User: The target is a peptide ABC transporter permease.

Target sequence: MEGYYYCRHCGGNVGSINAEKVYSDVLFQLTEQEVVEMIHFHENGNIYIKTICESCQETLASYPEYYEYEKFLQ

Starting minibinder sequence: NVNMEIEKYKERLLKAIDDPELVYMIIESAKKNIKKFKSEEEAREFSVKLAFSAEEKKKKLSEEFQFALVGLLLYLGRVVKERIANQ

The two are predicted to dock like this:
């Protein structure tokens, strides 16, 4: 099981994260509503995480979420 | 009170998988351990281990099951956070 970040605006792969860190660093930092909105548990066992890449952030002229959002771009 | 809320997640999990023994293991483990956590870090570490244990027993978990499981684990974290904040 692996985690993959993808940009919700352009669909580009932003990065990856190992399975243990997906839970501790991503899932457990979210509310249940945010998990439903941002997370896709794929049938192949991988977890896909919606984010906004740096290019799209510059286009939007803001960060769409909390300061913690930047941690998910690694 | 906490145990009653955990039971609501049990019902969601039972609807999401035809494996009541796995669900009972998850729920009993949560009930047994919730009072032992001394920090949010301990709750997260337990939650990671429980999530991986469930996945190892079932190589293919539905999205519905996984949302319910993560919901339970987030609830446990909130209980611990509130308990610490009230000390």
């Amino acid at each position: 099981m692996e985690g993959y970040y993808y940009c919700r605006h352009c669909g580009g792969n932003v990065g990856s994260i190992n399975a243990e860190k997906v839970y501790s660093d991503v899932l457990f930092q979210l509310t249940e509503q945010e998990v439903v909105e941002m997370i896709h548990f794929h049938e192949n066992g991988n977890i896909y995480i919606k984010t906004i890449c740096e290019s799209c952030q510059e286009t939007l002229a803001s960060y769409p979420e909390y300061y913690e959002y930047e941690k998910f771009l690694q | 009170n906490v145990n009653m809320e955990i039971e609501k997640y049990k019902e969601r999990l039972l609807k999401a998988i035809d494996d009541p023994e796995l669900v009972y293991m998850i729920i009993e483990s949560a009930k047994k351990n919730i009072k032992k956590f001394k920090s949010e870090e301990e709750a997260r570490e337990f939650s990671v281990k429980l999530a991986f244990s469930a996945e190892e027993k079932k190589k293919k978990l539905s999205e519905e099951f996984q949302f319910a499981l993560v919901g339970l684990l987030l609830y446990l974290g909130r209980v611990v956070k509130e308990r610490i904040a009230n000390q």

Advisor: Every structure and change in binding described here is predicted, not measured.

User: Is Q to V at binder position 66 harmful or helpful to the complex?

Advisor: Harmful, by prediction. Q66, on helix 4, rests against target F41. The valine variant cannot be placed reliably, but its shorter, branched side chain may fail to reach that ring. The starting design remains the running best.

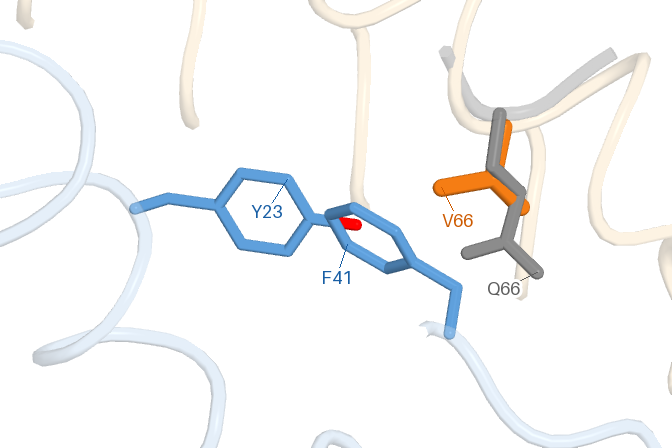
Q to V at position 66, with the old side chain gray, the new one orange, and target Y23 and F41 blue. Each close-up shows one of several predicted models, with close polar atoms joined by dashes; some don't hold up in repeat predictions, and the text doesn't count them.

User: Can you tell me whether V to M at position 48 with G to K at position 71 damages the interface?

Advisor: Yes, predicted binding suffers. Binder V48 grazes target E20, Y23, S24 and F28, while G71 just reaches target E32. Longer side chains might crowd these spots, but the new arrangement is uncertain and neither substitution can be singled out.

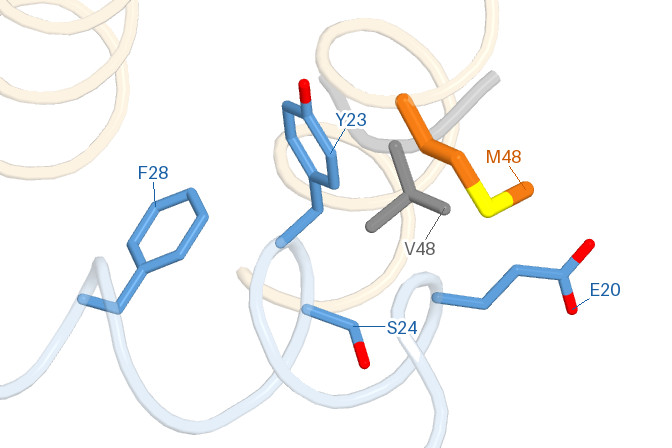
V to M at position 48, with target E20, Y23, S24 and F28.

User: Would R to W at position 44 be preferred over the running best?

Advisor: No, the running best is predicted to bind far better. R44, on helix 3, lies against target F28. No dependable complex emerges with tryptophan, whose rigid ring may not fit where flexible arginine does.

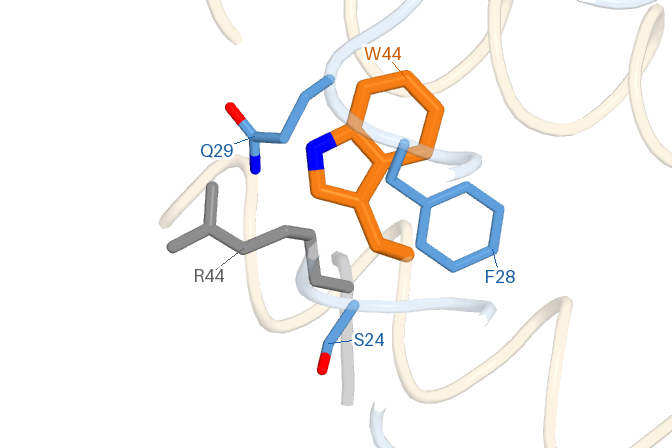
R to W at position 44, overlaid on the earlier pose, with target S24, F28 and Q29.

User: What is the net effect on binding of R to K at position 12?

Advisor: Essentially none is predicted. R12, on helix 1, forms a salt bridge with target E32, which lysine only brushes. Either the retained positive charge suffices or the bridge contributes little. Arginine stays.

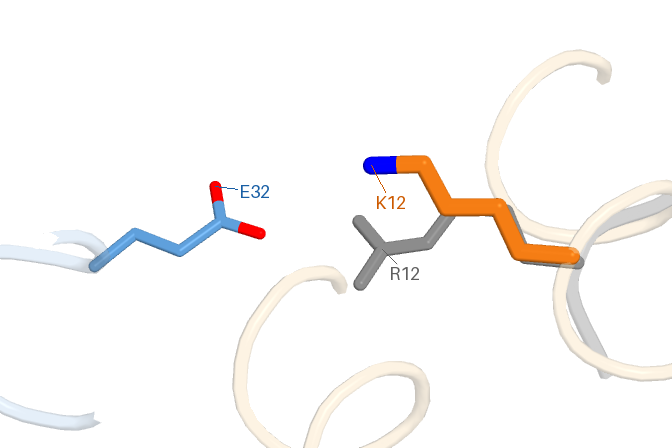
R to K at position 12, with target E32.

User: Does S to V at position 47 help or harm the complex?

Advisor: It harms predicted binding. Binder S47 sits against target F28. The variant's placement is unclear, though a snug site could explain why valine fares worse despite being more hydrophobic.

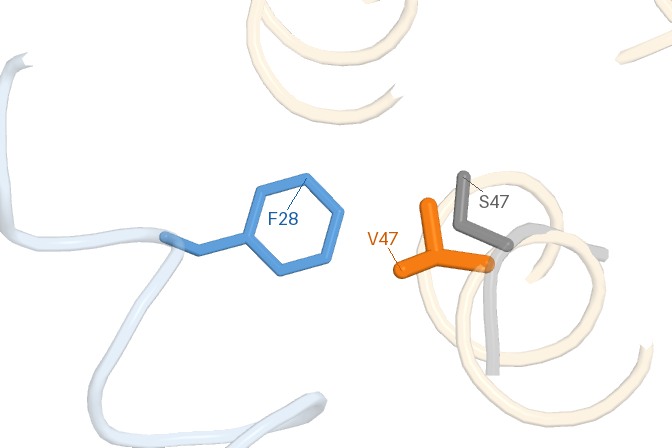
S to V at position 47, with target F28.

User: Does V to L at position 70 with L to V at position 74 damage the interface?

Advisor: Yes, binding is expected to suffer. On helix 4, V70 meets target V35, and L74 meets target F28 and E32. The swap preserves hydrophobicity, so shape may matter, but there is no trustworthy geometry to show how.

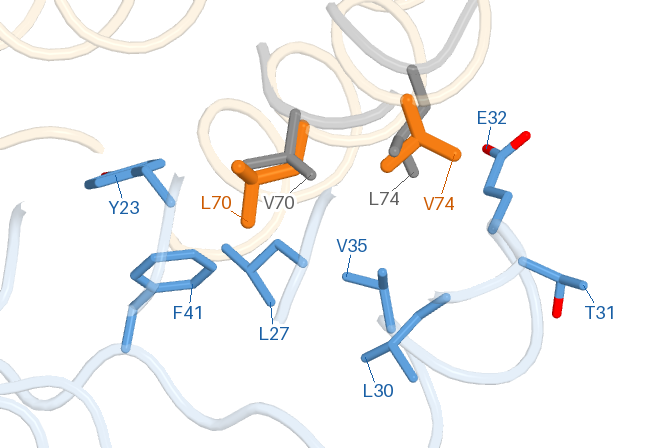
V to L at position 70 and L to V at position 74, with target L27, E32, V35 and F41.

User: Would R to L at position 44 with V to W at position 70 engage the target better than the running best?

Advisor: No, computed binding is far worse. Binder R44 and V70 normally contact target F28 and V35, respectively. Lost reach at 44 or excess bulk at 70 could be responsible, but the variant's contacts are unresolved.

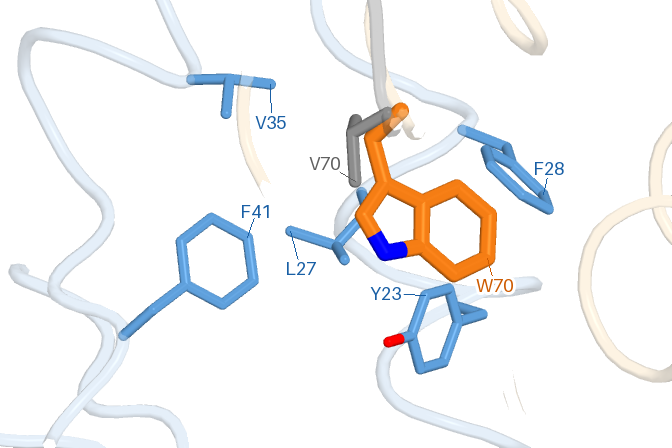
V to W at position 70, overlaid on the earlier pose, with target Y23, L27, F28, V35 and F41.

User: What is the net effect of F to N at position 52 with F to L at position 67?

Advisor: A net loss in predicted binding. Binder F52 covers target M1, A19 and E20, and binder F67 covers target V35, V36 and F41. Smaller replacements plausibly bury less surface, although the fit is uncertain and their effects cannot be separated.

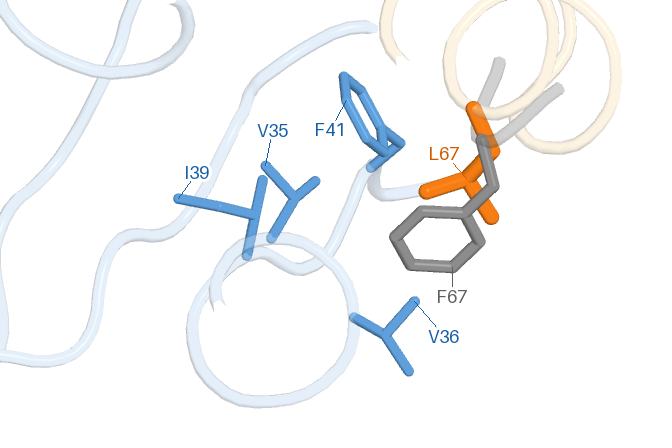
F to L at position 67, with target V35, V36, I39 and F41.

User: Is E to F at position 63 harmful or helpful?

Advisor: Harmful, in the prediction. Binder E63 hydrogen-bonds to target H40 and the backbone of F41, and also leans on F41. Where phenylalanine ends up is unclear, but its side chain cannot make those bonds to the target strand.

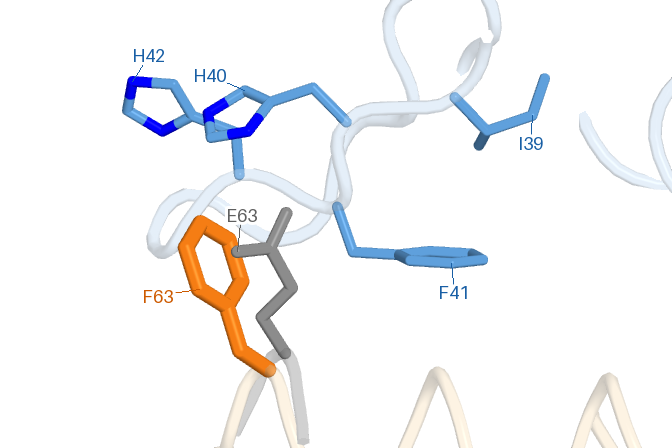
E to F at position 63, with target I39, H40, F41 and H42.

User: Would R to K at position 44 with L to F at position 74 damage the interface?

Advisor: Yes, modelled binding weakens. Binder R44 and L74 both touch target F28, and L74 also meets target E32. Keeping charge at one and hydrophobicity at the other is apparently insufficient. Without a reliable structure, the cause stays open.

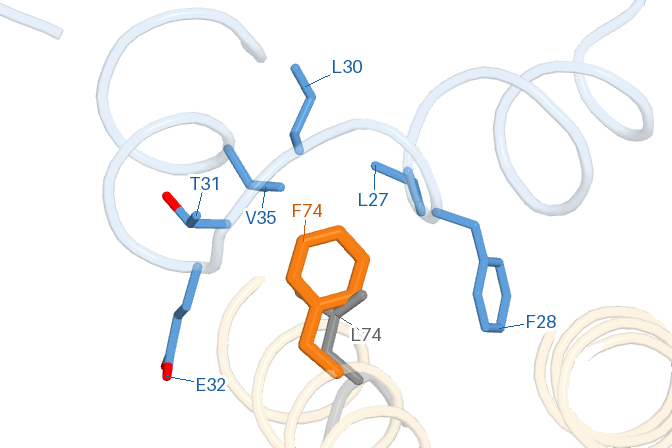
L to F at position 74, with target L27, F28, E32 and V35.

User: Is L to Q at position 73 preferable to the running best?

Advisor: No, the running best is expected to bind far better. Binder L73 lies against target F28, and the variant has no well-defined placement. Polar glutamine may suit that aromatic surface poorly or disturb the binder's own packing.

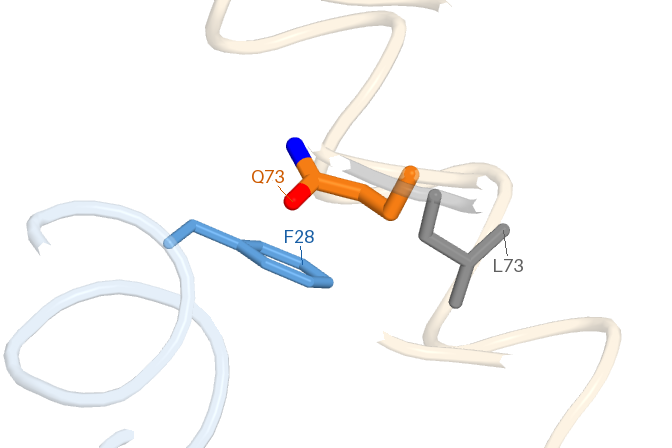
L to Q at position 73, overlaid on the earlier pose, with target F28.

User: What happens to binding overall with S to Y at position 47 and F to W at position 67?

Advisor: A net loss is predicted. Binder S47 adjoins target F28, while binder F67 fits against target V35, V36 and F41. Either larger ring might overcrowd its site, though the complex is too uncertain to tell.

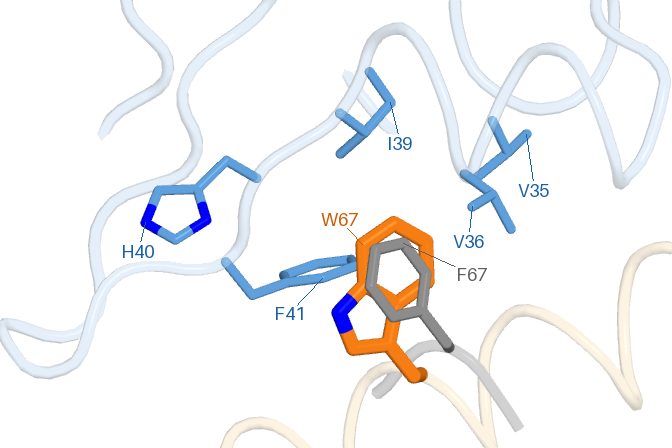
F to W at position 67, with target V35, V36, I39 and F41.

User: Is E to W at position 55 with L to V at position 74 harmful or helpful?

Advisor: Neither; the prediction is roughly neutral. Binder E55 touches target M1, and tryptophan extends that contact to the target's E43, N44 and G45. At binder position 74, valine trades target F28 and E32 for L27 and T31.

Elsewhere, binder V48 gains target Y23 and S24, binder Q66 hydrogen-bonds to the target H42 backbone, and binder L73 leaves target F28. Gains and losses may cancel, and neither substitution is kept.

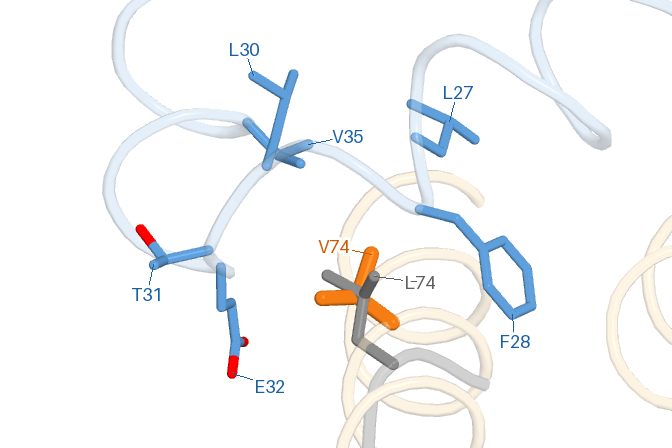
L to V at position 74, with target L27, F28, T31 and E32.

User: Can you tell me whether E to L at position 63 with Q to L at position 66 damages the interface?

Advisor: Yes, computed binding suffers. Both original residues contact target F41. The new contacts are unknown, but leucine cannot reproduce the hydrogen bonds from binder E63 to the target strand, a possible cause shared with phenylalanine there.

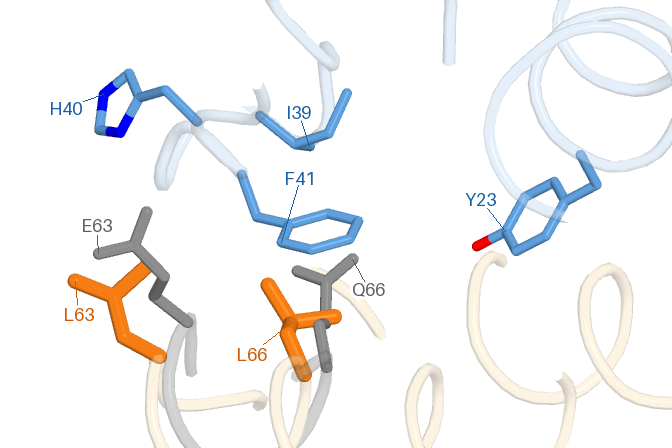
E to L at position 63 and Q to L at position 66, overlaid on the earlier pose, with target Y23, H40 and F41.

User: Would A to V at position 43 with F to Y at position 67 be preferred over the running best?

Advisor: Yes, it is predicted to bind far better. Binder A43 has no consistent target contact, whereas valine reaches target F28. Binder Y67 retains the ring's contacts with target V35, V36 and F41, and adds hydrogen bonds to the target backbone at V36 and I39.

Binder S47 also gains a hydrogen bond to the target Y23 backbone, and binder V48 settles against target Y23 and S24. Binder Y9 loses its bond to target E32, and binder L73 parts from target F28. Added nonpolar contact and the new hydroxyl may both help, but neither is isolated. This variant becomes the running best.

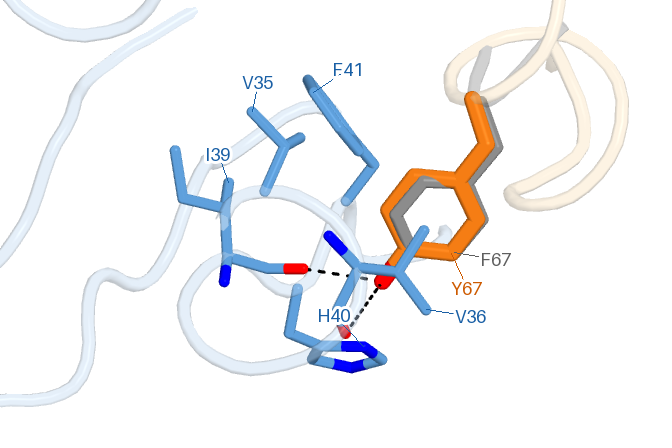
F to Y at position 67, with target V35, V36, I39 and F41.

User: What is the net effect of adding E to W at position 63 and V to I at position 70?

Advisor: A large loss in predicted binding. Binder W63 only skims target F41, giving up glutamate's hydrogen bonds to target H40 and F41. Binder V70 now contacts target L27, V35 and F41, and isoleucine keeps these while adding target Y23. The missing bonds seem the likelier cause, though isoleucine may contribute.

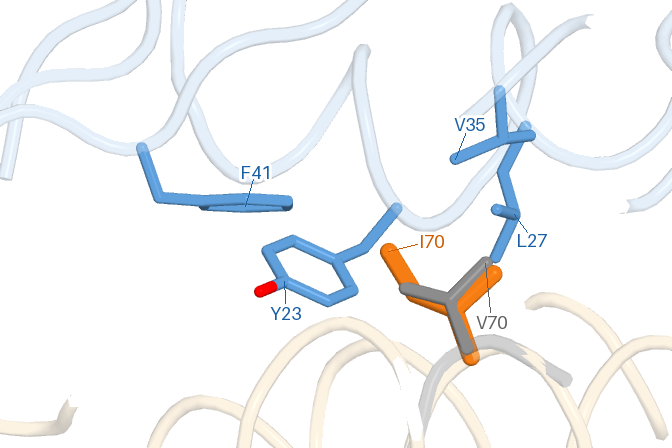
V to I at position 70, with target Y23, L27, V35 and F41.

User: Is E to F at position 55 harmful or helpful?

Advisor: Helpful, by prediction. Phenylalanine keeps glutamate's contact with target M1 and also reaches target N44 and G45. Binder L61 gains a backbone-to-backbone hydrogen bond with target E43, and binder Q66 switches its hydrogen bond from target Y23 to the H42 backbone. Binder E63 loses packing against target H40 but stays bonded to it.

An aromatic ring seems to cover this patch well. Tryptophan reaches it too, and its accompanying substitution may mask a benefit. F55 joins the running best.

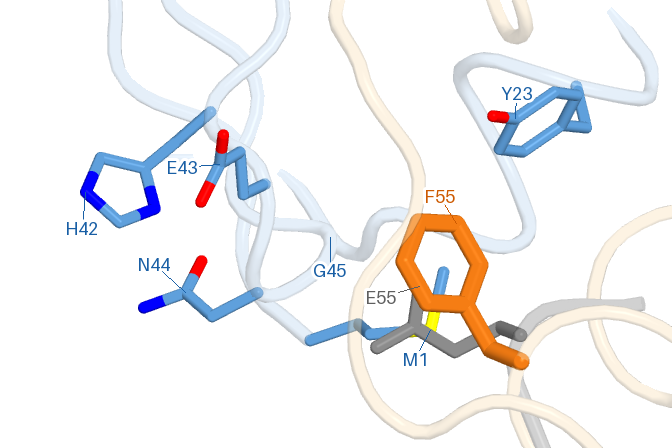
E to F at position 55, with target M1, E43, N44 and G45.

User: Does E to R at position 63 with Y to G at position 67 damage the interface?

Advisor: Yes, predicted binding suffers greatly, and no credible arrangement emerges. Arginine reverses the charge beside target H40 and F41. Glycine removes the ring against target V35, V36 and F41 and the bond to target I39, and may loosen the helix. Either substitution could account for the loss.

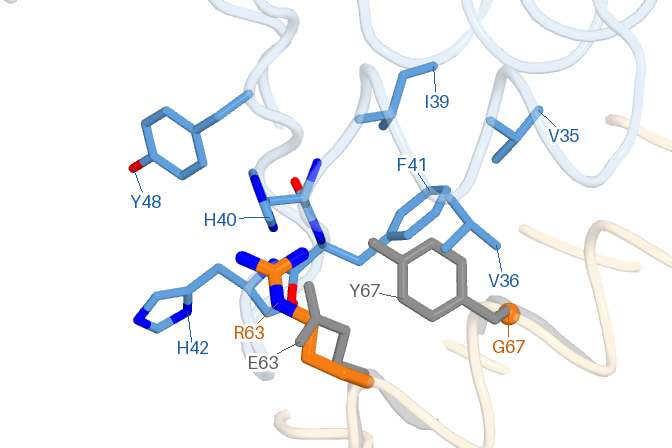
E to R at position 63 and Y to G at position 67, overlaid on the earlier pose, with target V35, V36, I39, H40 and F41.

User: Which design is best overall?

Advisor: The one carrying A to V at position 43, E to F at position 55 and F to Y at position 67. It is predicted to bind far better than the start, with a confidently modelled interface.

Its sequence: NVNMEIEKYKERLLKAIDDPELVYMIIESAKKNIKKFKSEEEVREFSVKLAFSAFEKKKKLSEEFQYALVGLLLYLGRVVKERIANQ

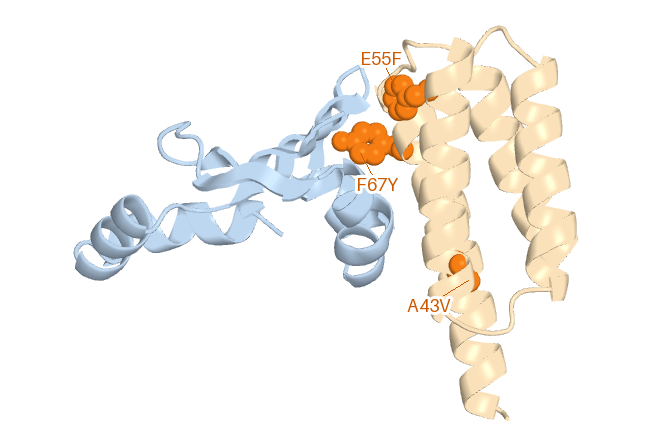
The whole final complex, with the target pale blue, the binder pale orange, and side chains that differ from the start as orange spheres.

User: What does this target want from a binder?

Advisor: The predictions favor closely fitted packing from binder helices 3 and 4, together with hydrogen bonds along the target from I39 to E43.

On helix 3, they favor valine at 43, long arginine at 44 and small serine at 47 around target F28, compact V48 and A51 against target Y23, and phenylalanines at 52 and 55 by target M1. On helix 4, they favor glutamate at 63, glutamine at 66 and tyrosine at 67, each combining packing with a bond to the target backbone. Valine at 70 and leucine at 74 supply aliphatic contact around target L27, while position 12 accepts arginine or lysine near target E32.

The predictions disfavor replacing binder E63, as well as tryptophan at 44, valine at 47 or 66, and glutamine at 73, even though L73 has no steady target contact in the best design. Extra bulk at 70, and leucine, tryptophan or glycine at 67, also look unfavorable, though that evidence comes only from paired substitutions.